Our target was a response regulatory domain-containing protein from an unclassified Devosia. The site was a largely helical surface, where hydrophobic side chains lay among acidic ones.

Here is the target sequence: MTTLAGKHILVLEDEYLLAMEVVDALEELGAVVVGPAHRIDVALGLLDGSRMDAALLDVNIGGLPSTPVAKRLQDLGIPIVYATGYGVQADVAPGSAIIDKPYTLEQMSAALFTAINGR

And here is the starting binder, a nanobody: QVQLVESGGGVVQTGDSLMLSCTVSGHTSSITSMGWFRQTPRKQREFVAAITVRRGTTIYGNSVKGRFTVSRDNAKNMVYLRMNSLKPEDTAVYFCAVRERGPLGEPSEESFAYWGQGTQVTVSS

This is the structural model for those sequences.
Amino acid sequence: MTTLAGKHILVLEDEYLLAMEVVDALEELGAVVVGPAHRIDVALGLLDGSRMDAALLDVNIGGLPSTPVAKRLQDLGIPIVYATGYGVQADVAPGSAIIDKPYTLEQMSAALFTAINGR
Amino acid sequence: QVQLVESGGGVVQTGDSLMLSCTVSGHTSSITSMGWFRQTPRKQREFVAAITVRRGTTIYGNSVKGRFTVSRDNAKNMVYLRMNSLKPEDTAVYFCAVRERGPLGEPSEESFAYWGQGTQVTVSS
């Protein structure tokens, strides 16, 4: 029942095949995917010119923390949902939602919907 | 419940092109992505290419990027692999595979639930 119709969602995920699966799921929910980006510098570049309602970030990108992207999103007032493989021990932006990999379509959509609408 | 049949394999020369097709039948309404893998006698299966059903977003393995193109025809439930500039190193059994809805964020070919029987591609010098 939860939809993201017309919402612009940044996806930052370094694993190309995983990013493609997430893109397909978001498109099913009616979202417009920004990216997907597989590197931090690419994601930062997208933030300069793109409309953005929320971001779905992997905590680490190629062994580097996604913190620079998260800080920029916070400065822009864009809510963040983190996807993580091993719980909440990662250094995440305050107030961000966290979902554990693997997750369902419903878990992803609910987290993003709440983040967008709870602002 | 999902059946995949590959076709189009064969013996070709270095530099040739070849197009593989995969027909996906059965209970297909839950399929989210379709793709191609290949396996050589050394037994390591290699990701080749994949495409999403909804928008046709593609991804390629590093060894084939720029030479191979994956595409699909959703009305016919088909996925294609056009292979250009073939090399002897591309010799392998090529498998079609599909992914259904399920847990997101899992890496690897394990996320592909259904596999075809494979079609042999042999590239001669």

Numbering runs sequentially along each chain, without an antibody scheme. Every structure and change in binding came from a computational model; none was measured. Each trial mutated the best binder so far, which I'll call the incumbent.

## Trial 1: R101H

We began in CDR3, where R101 formed a salt bridge with target E28. Histidine scored below the starting design. The model could not place this variant reliably, but a shorter, mostly neutral side chain presumably made a poor partner for the glutamate.

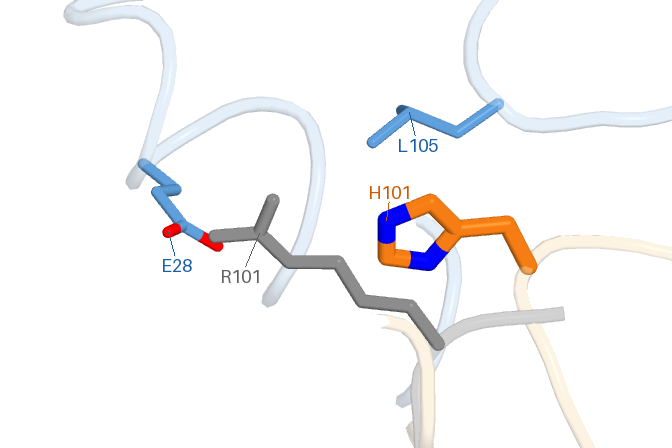
R101H beside target E28 and L105, with the old side chain gray, the new one orange and target residues blue. These views use one predicted model apiece and draw its polar contacts as dashes; some don't hold up in repeat predictions, and the text doesn't count them.

## Trial 2: A50R

In CDR2, A50 only grazed target M20. Arginine was predicted to weaken binding. No dependable pose emerged; perhaps a long, charged side chain fitted badly beside that methionine.

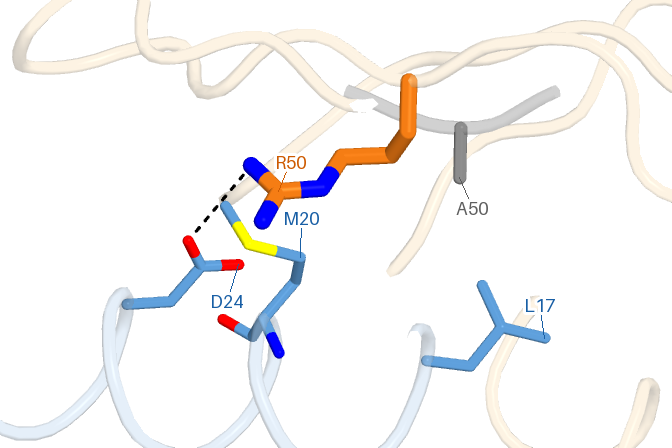
A50R with target L17, M20 and D24.

## Trial 3: L104F

L104, in CDR3, rested against target E21, A25, Y103 and M108, sharing a backbone hydrogen bond with Y103. With phenylalanine, predicted binding improved, and we had a new incumbent.

The hydrogen bond and M108 contact disappeared, but the ring kept the other packing and added target V22, T104 and L105. A broader side chain probably covered this patch better. Elsewhere, binder S33 gained a hydrogen bond to target D24.

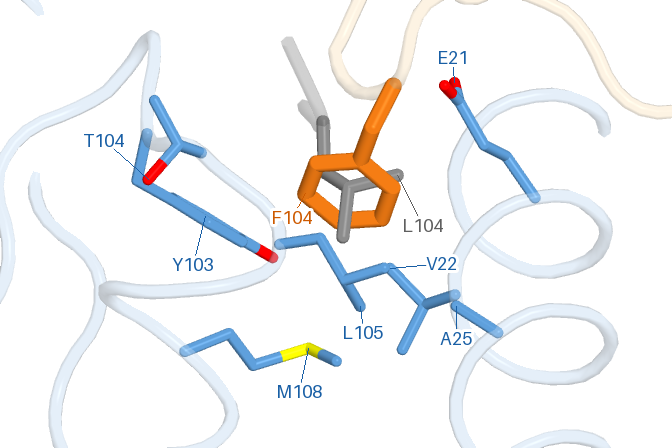
L104F among target E21, V22, A25, Y103, T104, L105 and M108.

## Trial 4: T57F

T57, in CDR2, touched target V23 and hydrogen-bonded to target E27. The calculation disfavored phenylalanine. In a shifted pose, the ring met target M20 and V23, while binder T32 and S33 switched their hydrogen bonds from target D24 to E21. The added packing apparently could not replace threonine's hydroxyl.

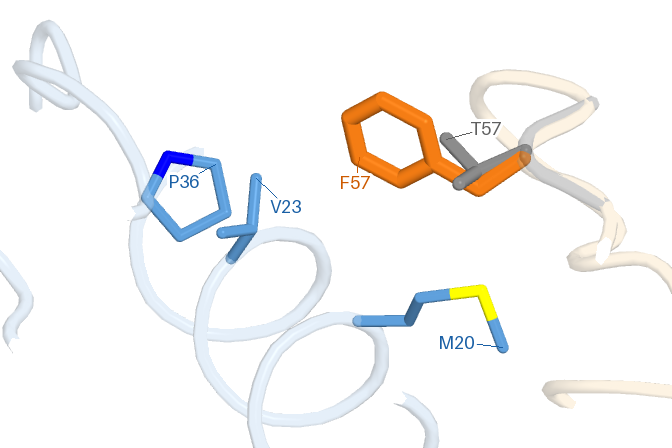
T57F near target M20, V23 and P36, with the old binder overlaid on the new pose.

## Trial 5: R99T, E106K, F112L

These mutations all fell in CDR3. R99 touched target E21 and formed a salt bridge with D24, E106 made a backbone hydrogen bond to target E21, and F112 leaned on target L17. Together, their predicted effect was negative.

The pose moved: T99 contacted target L17 and E21, K106 brushed target P102, and L112 had no steady partner. Losing the salt bridge may have mattered, though we cannot separate the mutations.

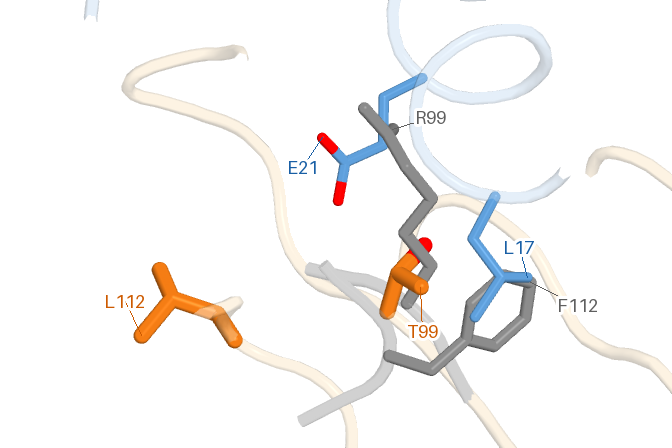
R99T and F112L near target L17 and E21, with the old binder overlaid on the new pose.

## Trial 6: T28I, S33A, R99I

In CDR1, T28 had no stable contact, while S33 touched target M20 and hydrogen-bonded to D24, the aspartate also paired with binder R99. This combination scored below the incumbent.

I28 remained uninvolved, A33 kept target M20, and I99 lay against target L17, M20 and E21. Giving up polar bonds to target D24 was a plausible cost, although binder R54 gained a salt bridge there.

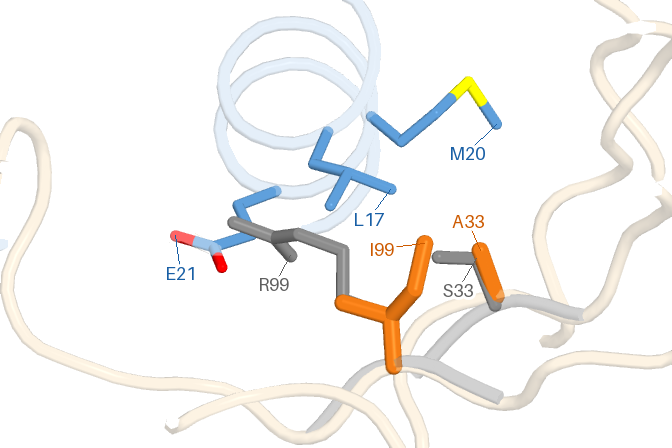
R99I and S33A with target L17, M20 and E21.

## Trial 7: T32S

T32, in CDR1, hydrogen-bonded to target D24. Serine, which lacks threonine's methyl group, reduced predicted binding. Yet the hydrogen bond survived, so the contacts did not explain the result.

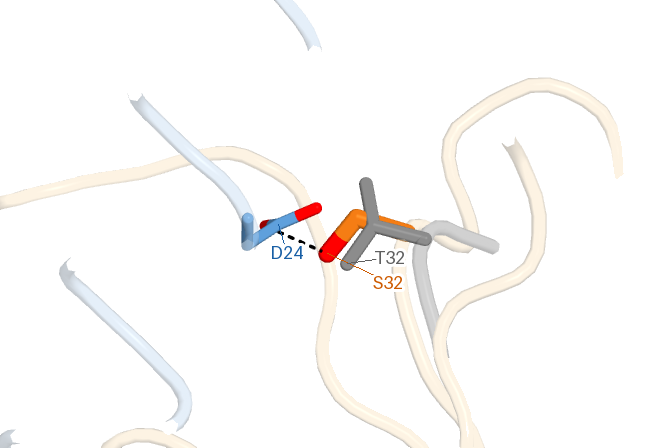
T32S beside target D24.

## Trial 8: S111N

S111, in CDR3, had no lasting contact with the target. Asparagine was disfavored by the calculation. It touched and hydrogen-bonded to target E21, but binder G105 lost its backbone bond to that glutamate, and binder S33 its bond to target D24. The new interaction may simply have displaced existing ones.

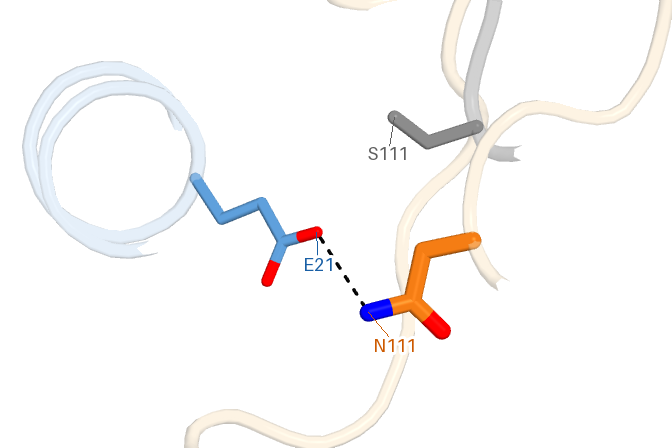
S111N beside target E21.

## Trial 9: E106D

This mutation shortened CDR3's E106, whose backbone bonded to target E21, while preserving its charge. The predicted effect was strongly negative.

In a shifted pose, D106 formed a salt bridge with target K101 but also sat near target E13 and D58. Repulsion between these acids, along with lost hydrogen bonds to target D24 and E27, likely outweighed the gain.

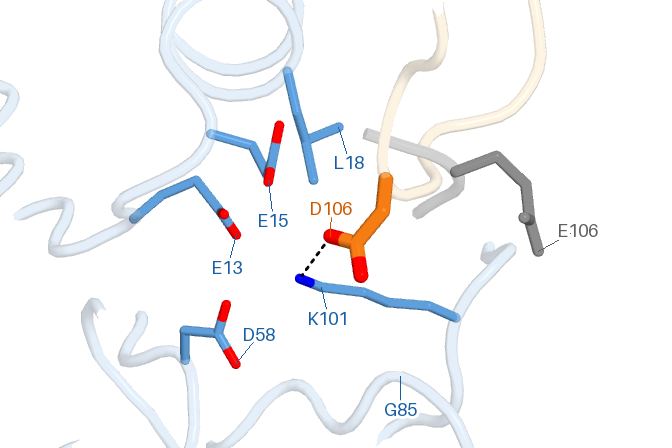
E106D near target E13, D58 and K101, with the old binder overlaid on the new pose.

## Trial 10: S33I

Back in CDR1, S33 touched target M20 and hydrogen-bonded to target D24. Isoleucine scored above the incumbent and was carried forward alongside L104F.

I33 kept the methionine contact without the hydrogen bond. Although some contacts elsewhere were lost, binder T32 now packed against target D24, and framework residues F37 and F47 against target Y16 and M20, respectively. Better hydrophobic enclosure of the methionine was the likely benefit.

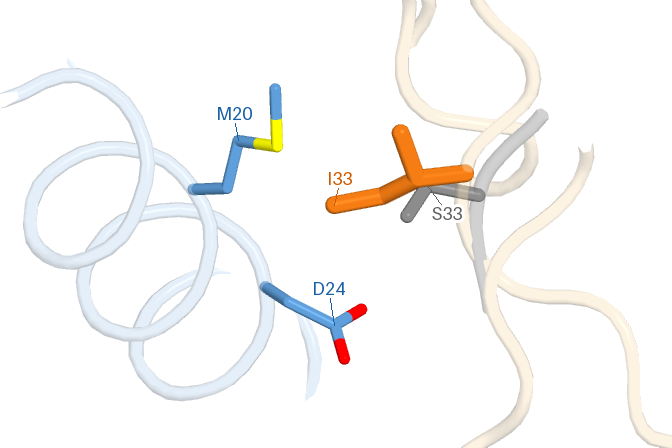
S33I with target M20 and D24.

## Trial 11: T32S

Binder T32 now both packed against and hydrogen-bonded to target D24. Here, serine was predicted to weaken binding greatly. The pose shifted, S32 merely skimmed target E21, and binder F37 and E109 lost contacts with target Y16. Threonine's methyl group may have helped position the loop.

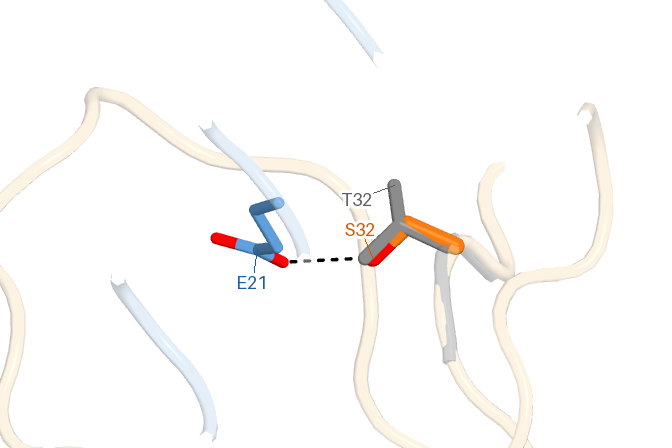
T32S near target E21, with the old binder overlaid on the new pose.

## Trial 12: M34V, V53T, S111N

These mutations fell in CDR1, CDR2 and CDR3, respectively, at residues with no steady target contact. The calculation favored the combination, and all three entered the incumbent.

The new residues had no steady target contacts either, leaving the gain unexplained. An effect on loop shape was possible, but no single mutation could take the credit; remember that S111N alone had been disfavored in an earlier background.

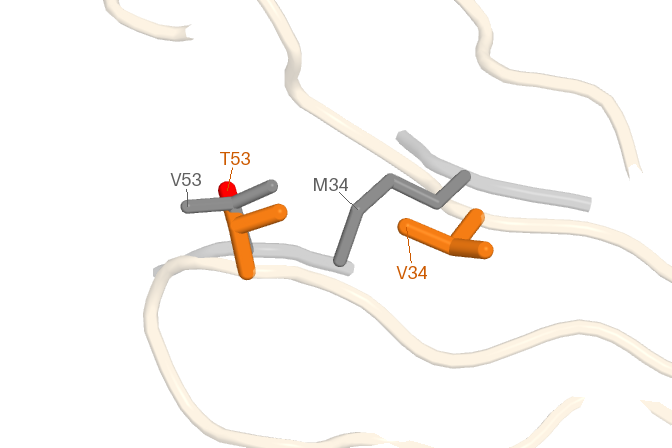
M34V and V53T, with no target residue close enough to draw.

## Trial 13: T57F

By now, binder T57 lay against target V23 and V33 while hydrogen-bonding to E27. Phenylalanine scored far below the incumbent. Of those partners it kept only V23, the pose shifted, and binder R55 lost its bond to the backbone of target A31. A small, polar residue seemed to help seat CDR2.

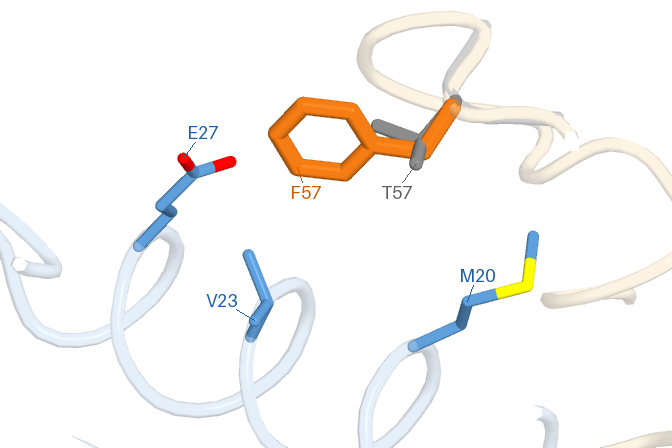
T57F near target M20, V23 and E27, with the old binder overlaid on the new pose.

## Trial 14: R54Y, F104Y, F112L

R54, in CDR2, touched target E27 and E28. In CDR3, F104 covered the patch around target V22 and Y103, and F112 met target M20. Predicted binding was sharply reduced.

The model found no trustworthy arrangement. Removing a positive charge near acids, adding a hydroxyl to a packed ring, or shrinking a hydrophobic contact could each have contributed.

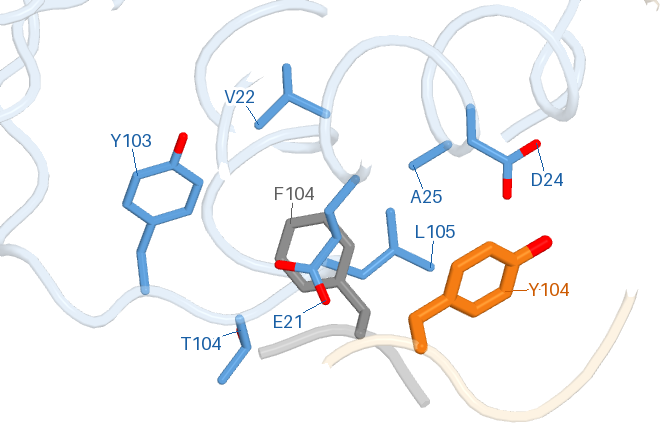
F104Y laid onto the earlier pose, near target E21, V22, A25 and Y103.

## Trial 15: P103F

P103, in CDR3, made only glancing contact with target E21. Phenylalanine was heavily disfavored by the calculation. Without a reliable pose, I can only suggest that proline's rigidity helped present its neighbor, binder F104.

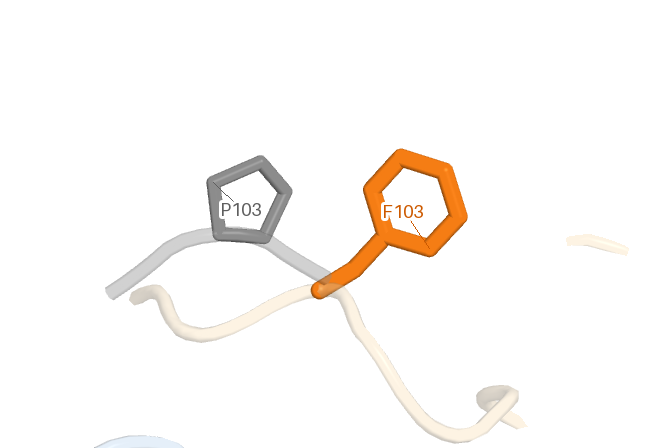
P103F laid onto the earlier pose, with no target residue close enough to draw.

## Trial 16: T32S, T57F, E106P

Binder T32 rested on target D24, T57 engaged target V23, V33 and E27, and E106 brushed target E21. The variant scored far below the incumbent.

It adopted a different pose, with S32 hydrogen-bonded to target E21, F57 against target M20 and V23, and P106 without a steady partner. The first two mutations had each been disfavored alone, so the proline was not necessarily responsible.

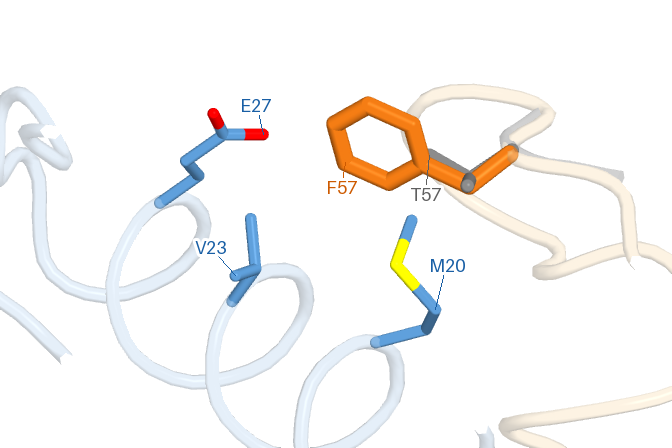
T57F near target M20, V23 and E27, with the old binder overlaid on the new pose.

## Trial 17: T32S

Here serine alone replaced binder T32, which sat against target D24. The predicted effect was large and negative. The binder took a different pose, with S32 hydrogen-bonded to target E21. Across backgrounds, then, threonine's branched shape seemed to offer something a hydroxyl alone could not.

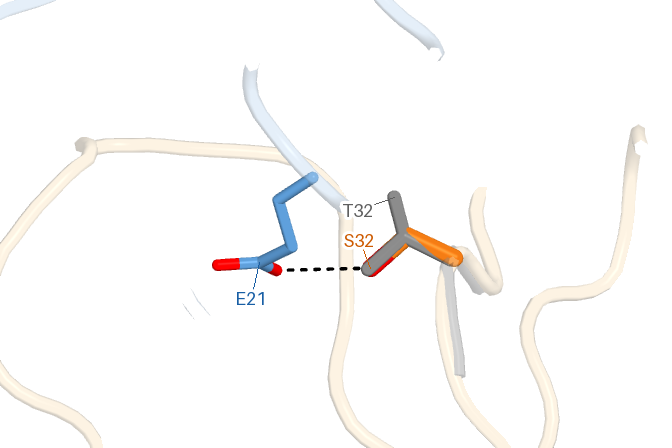
T32S near target E21, with the old binder overlaid on the new pose.

## What the predictions favored

The best design came from trial 12 and carried S33I, M34V, V53T, L104F and S111N. It scored far above the start, with moderate confidence in its predicted interface.

Here is its sequence: QVQLVESGGGVVQTGDSLMLSCTVSGHTSSITIVGWFRQTPRKQREFVAAITTRRGTTIYGNSVKGRFTVSRDNAKNMVYLRMNSLKPEDTAVYFCAVRERGPFGEPSEENFAYWGQGTQVTVSS

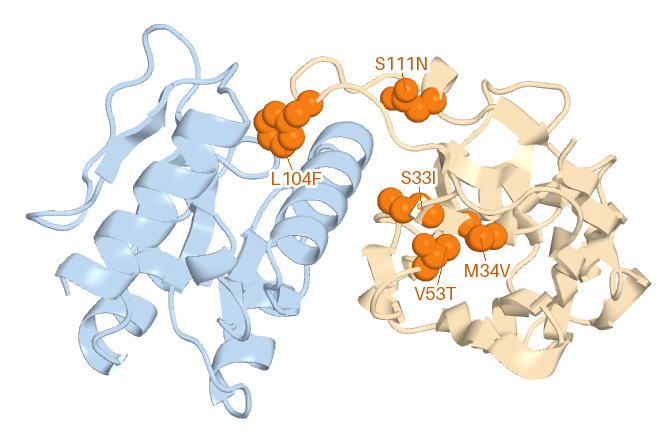
The whole final complex, with the target pale blue, the binder pale orange and side chains that differ from the start as orange spheres.

So what did this target want? The predictions favored hydrophobic packing bordered by partners for its acids. Binder F104 supplied an aromatic ring against target V22, A25 and Y103, while binder I33, F47, I59 and F112 gathered around target M20. Binder arginines R99 and R101 paired with target D24 and E28, respectively. Threonine suited binder position 32, against target D24, and position 57, hydrogen-bonded to target E27.

On the binder, the calculations argued against arginine at 50, phenylalanine at 57 or 103, histidine at 101, and even the conservative-looking serine at 32 and aspartate at 106. Above all, they favored refining the packing within the existing pose: every variant modelled in a shifted or different pose scored below its incumbent.